Biochemist: A helical arginine stands out on this target, a bacterial RelE/StbE family addiction module toxin, because our starting nanobody both packs against it and hydrogen-bonds to it.

Target: MPLTDTIIYDSICVMEKKYSVVLTAKTKKMIRKMPVEIQDVFTLLVEDIKQNGAILKNWRNFSALGKNKYHCHLKYNWVACWIWEKGTFIVEIYYAGSRENAPY

Starting nanobody: EVQLLESGGGEVQPGGSLRLSCAASGFTIRKADMSWYRQAPGKQREWVSIIKFRGGTYYAESVKGRFTISRDNAKNTLYLQMSSLRAEDTAVYYCARILFGADDYADEDDVNYWGQGTLVTVKP

This is the structural model for those sequences.
């Protein structure tokens, strides 16, 4: 989770987003299986990536997984993983789900 | 358990107005993108409007200028104010929580929870 998630819910920011986030049908299925509270946190992650890109040091347990891959913890044992090639403006989230089943 | 319960449907004459409500439980609507869909008899369900959790609102071209989506976060309730109603607005209206919508549109594949629907009939 981000450190200041309460501020994220206030309506104000009308800034242009610099990045696109893509999801496959498989990844959408994973996200639908998460509890609704975790889905809410995932929505914040997507918005933060769209504005700030793949390097999200303010997210819990953010780290590189190698080969342009990154992860963070959403909440509790739920994690998200994404891939981003430096110099591009497209980020693919390829996993969201339990840490136990994470592809790393 | 997530639940969405629509109300406020009914019969109305052309040119009339109705306000639909959708009471949400099991989650906080301020944290979600919320949408209205409708399904006319014999047709596929179609998107009507979305309110983004940050407050932006968007509408299908067929209802733009006549319908207003809003929410009351304290009551955890979504609204659709419909005015200048026409016969083609006759449909079952559904409240939906959106998980992956685009900024100004949501496909049915982006919905993770549906309401039961409320019928709006505009008499010819």
């Amino acid at each position: 989770m981000p450190l200041t998630d309460t501020i994220i819910y206030d309506s104000i920011c009308v800034m242009e987003k610099k990045y696109s986030v893509v999801l496959t049908a498989k990844t959408k299925k994973m996200i639908r299986k998460m509890p609704v509270e975790i889905q809410d946190v995932f929505t914040l992650l997507v918005e933060d990536i769209k504005q700030n890109g793949a390097i999200l040091k303010n997210w819990r347990n953010f780290s590189a997984l190698g080969k342009n891959k990154y992860h963070c913890h959403l909440k509790y044992n739920w994690v998200a993983c994404w891939i981003w090639e430096k110099g591009t403006f497209i980020v693919e989230i390829y996993y969201a789900g339990s840490r136990e089943n994470a592809p790393y | 358990e997530v639940q969405l319960l629509e109300s406020g449907g009914g019969e109305v004459q052309p040119g009339g107005s109705l306000r639909l409500s959708c009471a949400a439980s099991g989650f906080t609507i301020r944290k979600a993108d919320m949408s209205w869909y409708r399904q006319a008899p014999g047709k596929q369900r179609e998107w009507v409007s979305i309110i983004k959790f940050r407050g932006g609102t968007y509408y299908a071209e067929s209802v733009k200028g006549r319908f207003t989506i809003s929410r009351d976060n304290a009551k955890n309730t979504l609204y659709l104010q419909m005015s200048s109603l026409r016969a083609e607005d006759t449909a079952v209206y559904y409240c939906a929580r959106i998980l992956f919508g685009a900024d100004d549109y949501a496909d049915e594949d982006d919905v993770n929870y549906w309401g039961q629907g409320t019928l709006v009939t505009v008499k010819p």

Structural biologist: That is the target's Arg32, met by the binder's CDR3 loop. Nanobody numbering here is simply sequential. All structures and binding effects are computed rather than measured, and may be mistaken. Each variant is built on, and compared with, the best design so far, the incumbent.

Biochemist: Do D109T, V111D and Y113T together raise, lower or preserve binding?

Structural biologist: They lower predicted binding sharply. In the incumbent's CDR3, Asp109 and Val111 make backbone hydrogen bonds to target Arg32, while Tyr113 rests on target Val36. The variant has no reliable placement, and no single edit can be blamed.

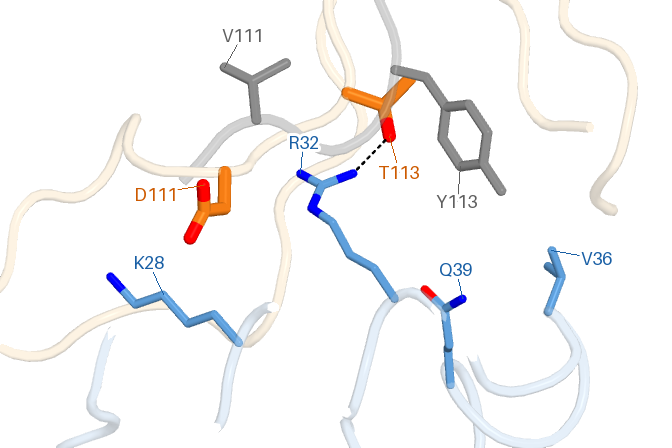
V111D and Y113T near target Arg32 and Val36, with old side chains gray, new ones orange and target residues blue. Throughout, dashed lines are the polar contacts of just the one model drawn; the text follows the consensus of the predictions, so the two can differ.

Biochemist: Is R97T a favourable change?

Structural biologist: No, it is predicted to be very unfavourable. Arg97 in CDR3 forms a salt bridge with target Asp40 and a hydrogen bond with target Gln39. Short, neutral threonine probably replaces neither, and no convincing complex emerges.

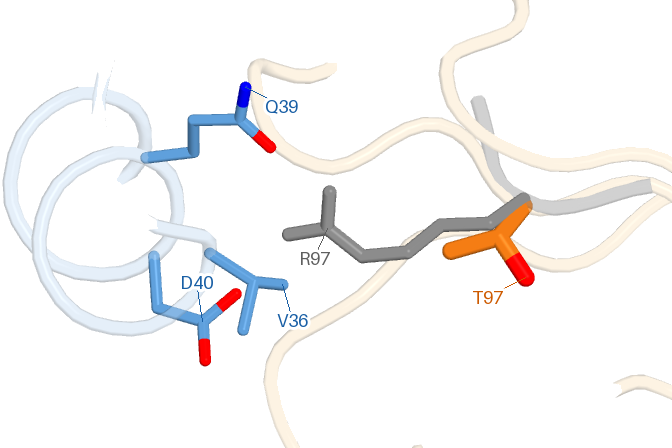
R97T overlaid on the incumbent's pose, near target Gln39 and Asp40.

Biochemist: Can the variant with R97N and F100I out-bind the incumbent?

Structural biologist: No, it is expected to fall short. It gives up the arginine's charge and the CDR3 ring lying against target Leu23, Lys28, Ile31 and Arg32. Either loss could matter, and the new contacts are uncertain.

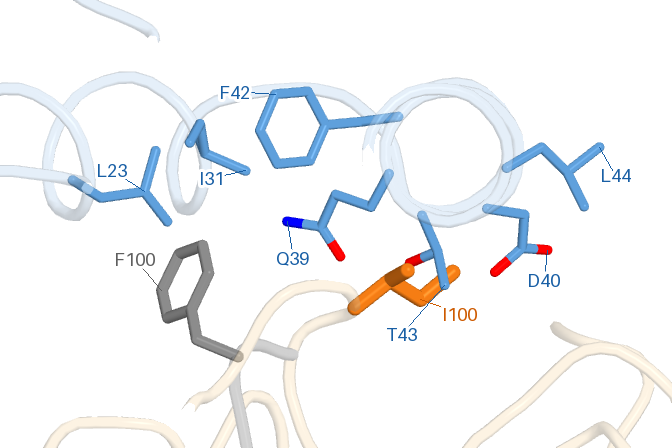
F100I overlaid on the incumbent's pose, near target Leu23, Ile31 and Phe42.

Biochemist: Is F100W neutral for binding?

Structural biologist: No, it is modelled as highly detrimental. Tryptophan remains aromatic, but its double ring may be too bulky for the patch around target Leu23. Without a dependable pose, that is only an inference.

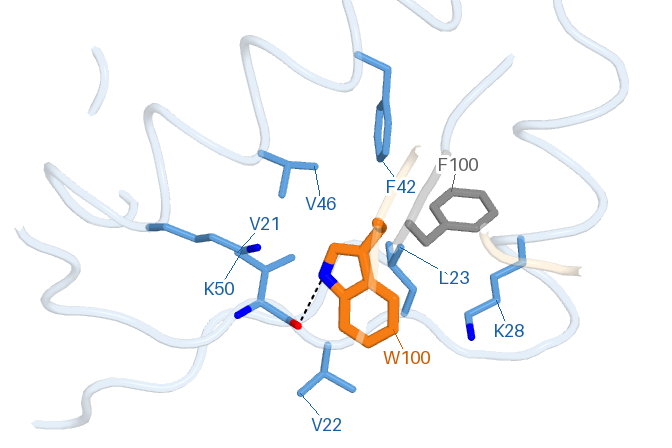
F100W near target Val21, Leu23 and Val46.

Biochemist: Is N112A an upgrade or a downgrade?

Structural biologist: A large predicted upgrade, and it is carried forward. Asn112 in CDR3 hydrogen-bonds to target Gln39, whereas alanine only grazes Gln39 and Arg32. Binder Tyr113 now bonds to that glutamine, Leu99 adds packing on target Lys28, and Gly101 gains a backbone hydrogen bond to target Lys50. Binder Phe100 leaves target Ile31 and Arg32 and sits against Val21, Leu23 and Val46. The smaller side chain may let the loop settle better.

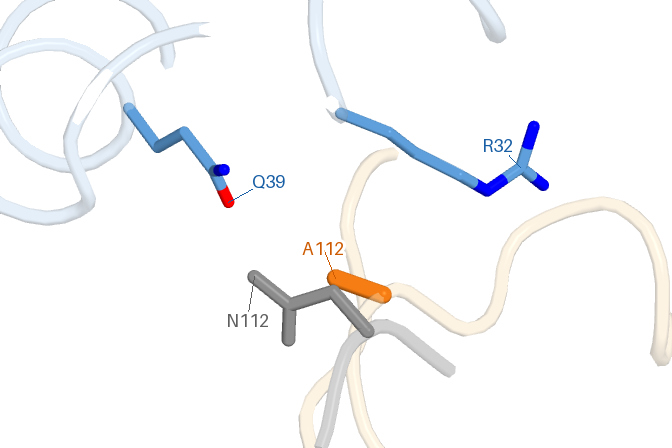
N112A near target Arg32 and Gln39.

Biochemist: What does L99N do to binding?

Structural biologist: It greatly lowers it in the prediction, leaving no trustworthy pose. Leu99 in CDR3 nestles against target Lys28, Ile31 and Arg32. Lysine and arginine have greasy stems beneath their charged tips, so a polar amide probably suits this surface poorly.

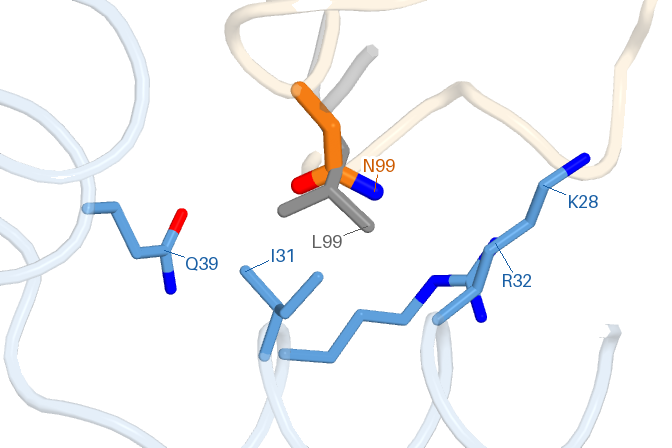
L99N overlaid on the incumbent's pose, near target Lys28, Ile31 and Arg32.

Biochemist: Are I29F, F100Y and D107S favourable together?

Structural biologist: No, strongly unfavourable as computed. Binder Ile29 in CDR1 and Asp107 in CDR3 lack steady target contacts, while Phe100 occupies a hydrophobic patch. An added hydroxyl there is one suspect, but the placement is unresolved and all the edits could contribute.

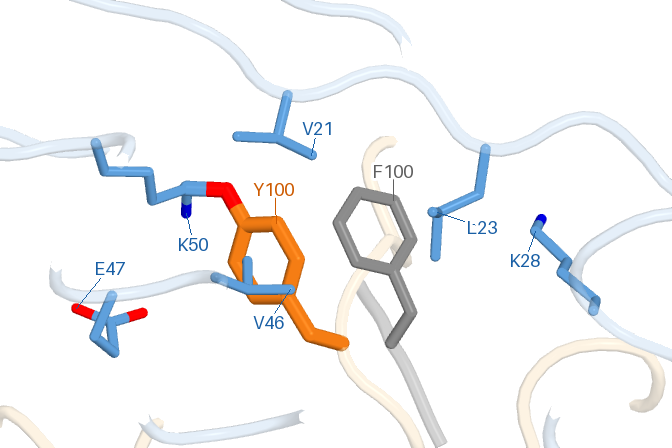
F100Y near target Val21, Leu23 and Val46.

Biochemist: Can V111D alone beat the incumbent?

Structural biologist: No, its predicted binding falls far short. Aspartate trades valine's backbone bond to target Arg32 for a salt bridge with target Lys28, and the binder shifts. Despite other new contacts, binder Phe27 loses target Val36, and Leu99 loses target Lys28 and Ile31. The salt bridge apparently cannot repay that packing.

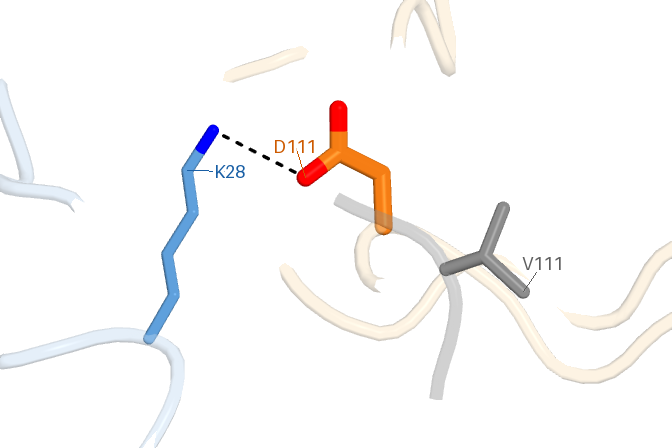
V111D near target Lys28.

Biochemist: Is F100Y neutral by itself?

Structural biologist: No, it is predicted to be detrimental. The ring keeps target Leu23 and Val46 but exchanges Val21 for Phe42. Placing a hydroxyl among these nonpolar side chains plausibly carries a cost.

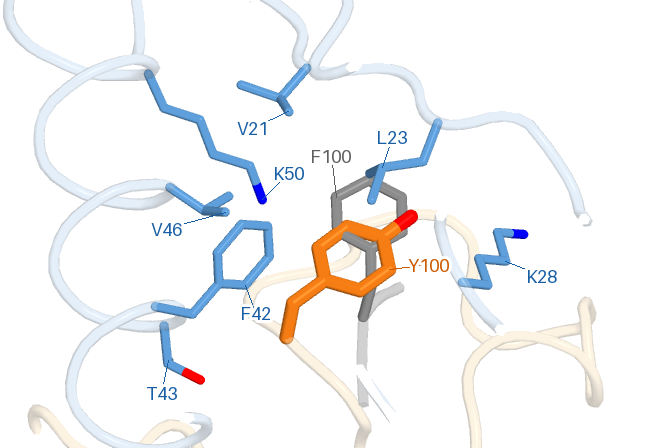
F100Y near target Leu23, Phe42 and Val46.

Biochemist: Upgrade or downgrade for G26D, R97K and D110A?

Structural biologist: A steep downgrade in the model, with no settled pose. Gly26 in CDR1 only brushes target Val36, but binder Arg97 and Asp110 pair with target Asp40 and Lys28, respectively. Alanine cannot form a salt bridge, and lysine keeps arginine's charge without its reach or shape. Their separate costs are unknown.

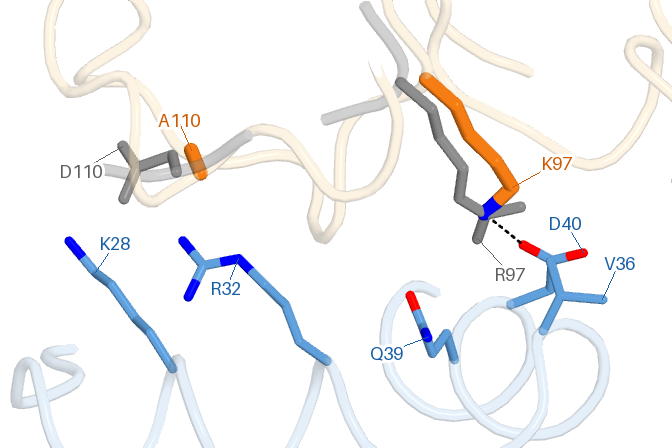
R97K and D110A near target Lys28 and Asp40.

Biochemist: Does L99Y strengthen, weaken or preserve binding?

Structural biologist: It is expected to weaken it greatly, and its contacts cannot be assigned. With asparagine also losing, the surface at target Lys28, Ile31 and Arg32 seems to prefer a medium-sized, nonpolar partner.

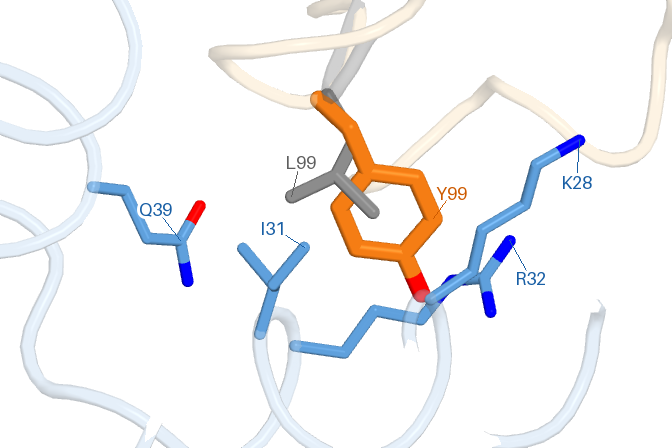
L99Y overlaid on the incumbent's pose, near target Lys28, Ile31 and Arg32.

Biochemist: Is L99Y favourable alongside D110T and Y113H?

Structural biologist: No, the prediction is very unfavourable, with no clear binding arrangement. Besides replacing the leucine, this removes the charge facing target Lys28 and changes the hydrogen-bond partner of target Gln39. L99Y alone could account for a large loss.

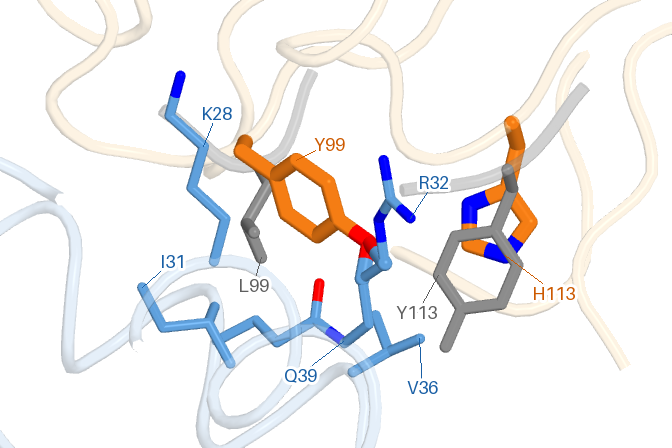
L99Y and Y113H near target Ile31, Val36 and Gln39.

Biochemist: Can the variant with K52S, R54K and F100P out-bind the incumbent?

Structural biologist: Yes, it is predicted to, and all three edits stay. In CDR2, position 52 has no steady contact either way, while Lys54 packs against target Cys13 and forms a salt bridge with Glu47, which the arginine hardly reaches. Pro100 swaps phenylalanine's contacts for target Ile31, Gln39, Phe42 and Thr43, and may stiffen the loop. The binder loses its Gly101 and Tyr113 hydrogen bonds and Phe53's contact with target Leu44. Credit belongs to the combination.

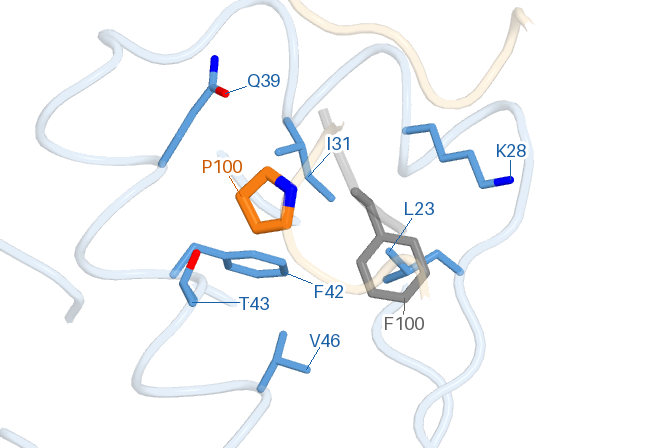
F100P near target Ile31, Gln39, Phe42 and Thr43.

Biochemist: Are F53L, D110E and Y113T neutral as a set?

Structural biologist: No, they are computed to be severely detrimental. Phe53 in CDR2 spans target Tyr9, Ile12, Thr43 and Glu47, which leucine may cover less well. Glutamate lengthens the acid facing target Lys28, and threonine replaces a ring skimming target Met34, Val36 and Gln39. There is no credible pose to help separate these effects.

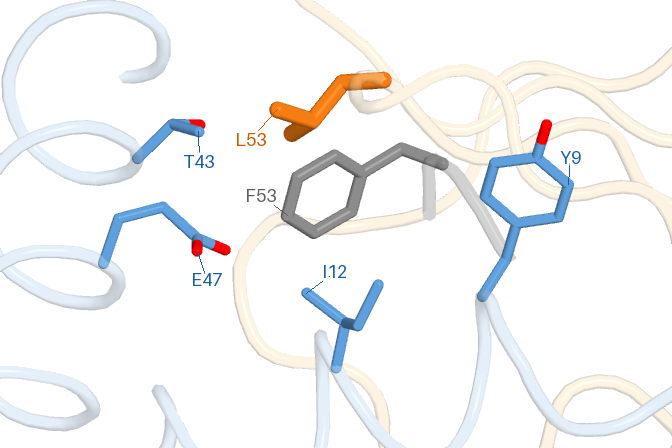
F53L near target Tyr9, Ile12, Thr43 and Glu47.

Biochemist: Is Y58N a step up or down?

Structural biologist: A predicted step down. Neither side chain at this CDR2 position steadily touches the target. Binder Pro100 loses target Ile31, but the contacts do not explain why.

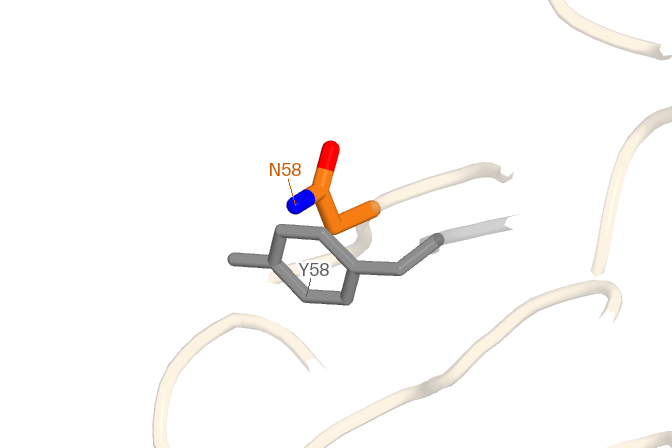
Y58N, with no target residue close enough to draw.

Biochemist: Do T28A and D107S raise, lower or preserve binding?

Structural biologist: They roughly preserve modelled binding, so the incumbent stays. These CDR1 and CDR3 positions have no lasting target contact before or after, which fits the result.

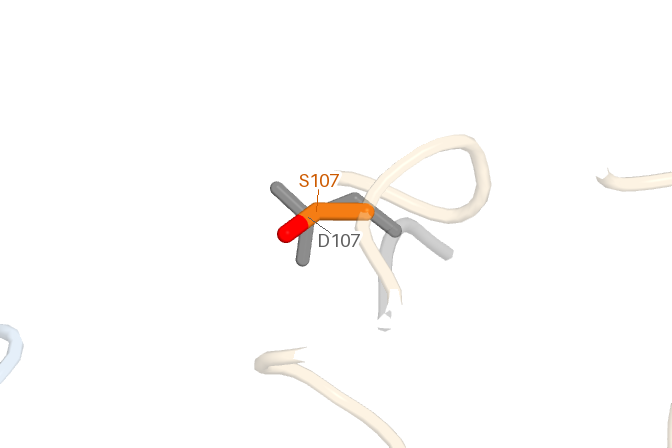
D107S with the incumbent overlaid on the new pose and no target residue close enough to draw.

Biochemist: Would you call P100V, A106V and D107S favourable?

Structural biologist: No, markedly unfavourable by prediction. Val100 retains target Phe42 and Thr43 but loses Ile31 and Gln39. The binder moves, and its Asp103 loses a salt bridge with target Lys50. Binder positions 106 and 107 still lack steady contacts, so losing proline's rigidity is a plausible cause, though not an isolated one.

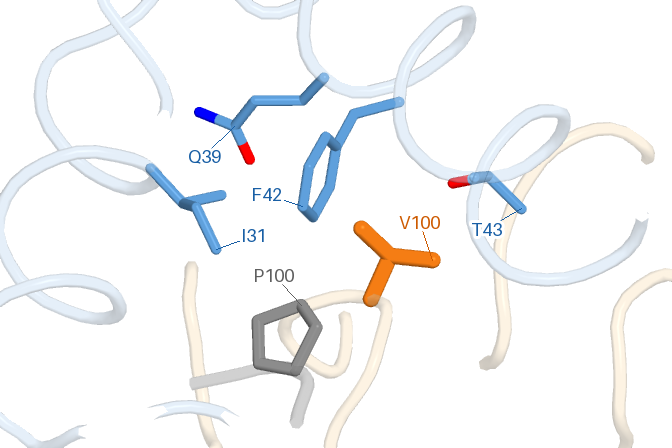
P100V near target Ile31, Gln39, Phe42 and Thr43.

Biochemist: Can Y58N with I98V outdo the incumbent?

Structural biologist: Yes, predicted binding improves, and both edits are kept. Neither position holds a target contact before or after, yet the pose shifts. Binder Phe53 regains target Leu44, Pro100 trades target Ile31 for Val46, and Tyr113 again bonds to target Gln39, while Val111 loses its backbone bond to target Arg32. Since Y58N alone hurts, I98V makes the difference in this pairing, perhaps by reseating CDR3.

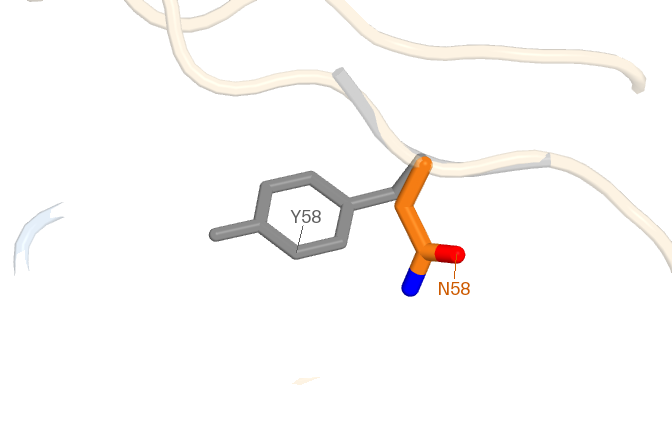
Y58N with the previous incumbent overlaid on the new pose and no target residue close enough to draw.

Biochemist: Is R97Y with Y113M an upgrade or a downgrade?

Structural biologist: A major predicted downgrade, with the placement in doubt. Tyrosine cannot reproduce the salt bridge to target Asp40, and methionine lacks the ring and hydroxyl of the residue meeting target Val36 and Gln39. Both changes may contribute.

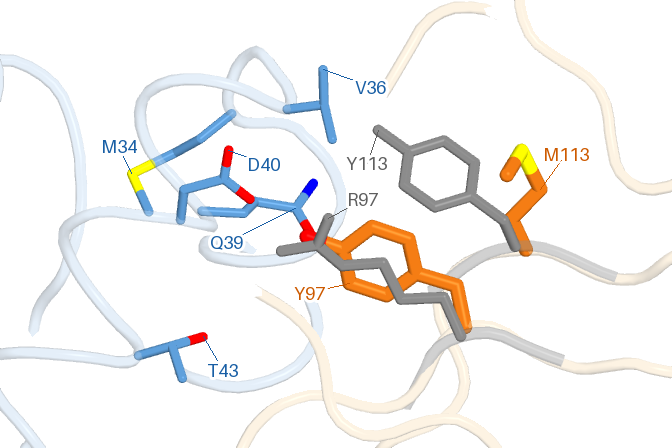
R97Y and Y113M overlaid on the incumbent's pose, near target Val36, Gln39 and Asp40.

Biochemist: Which design comes out best overall?

Structural biologist: The one carrying K52S, R54K, Y58N, I98V, F100P and N112A. Its predicted binding is far better than the starting nanobody's, and its interface is modelled with confidence.

Final nanobody: EVQLLESGGGEVQPGGSLRLSCAASGFTIRKADMSWYRQAPGKQREWVSIISFKGGTNYAESVKGRFTISRDNAKNTLYLQMSSLRAEDTAVYYCARVLPGADDYADEDDVAYWGQGTLVTVKP

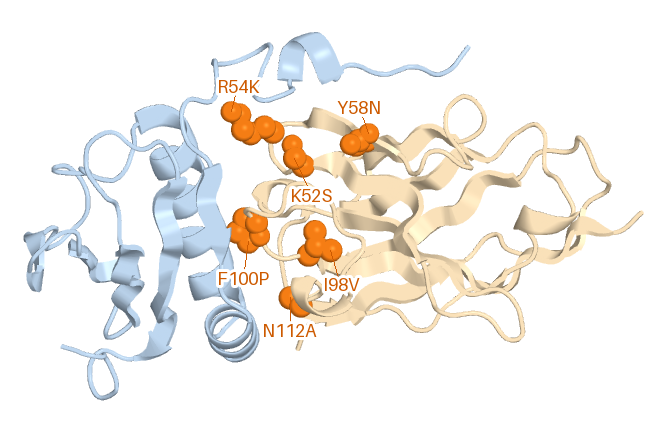
The final complex, with the target pale blue, the binder pale orange and side chains that differ from the start as orange spheres.

Biochemist: So what does this target want from a binder?

Structural biologist: The predictions favour closely fitted nonpolar side chains flanked by matching charges. The clearest cases are binder Arg97 against target Asp40, Leu99 against target Lys28, Ile31 and Arg32, and a small alanine at binder position 112.

With less direct support, they favour compact Pro100 on target Phe42, Thr43 and Val46, aromatic Phe53 on target Thr43, Leu44 and Glu47, and Tyr113 on target Val36 and Gln39. Around these, binder Lys54 pairs with target Glu47, binder Asp107 and Asp110 with target Lys28, and binder Asp103 with target Lys17.

On the binder, the predictions argue against replacing Arg97, putting polar or bulky residues at 99, using tyrosine or tryptophan at 100, or gaining a salt bridge at 111 at the expense of packing.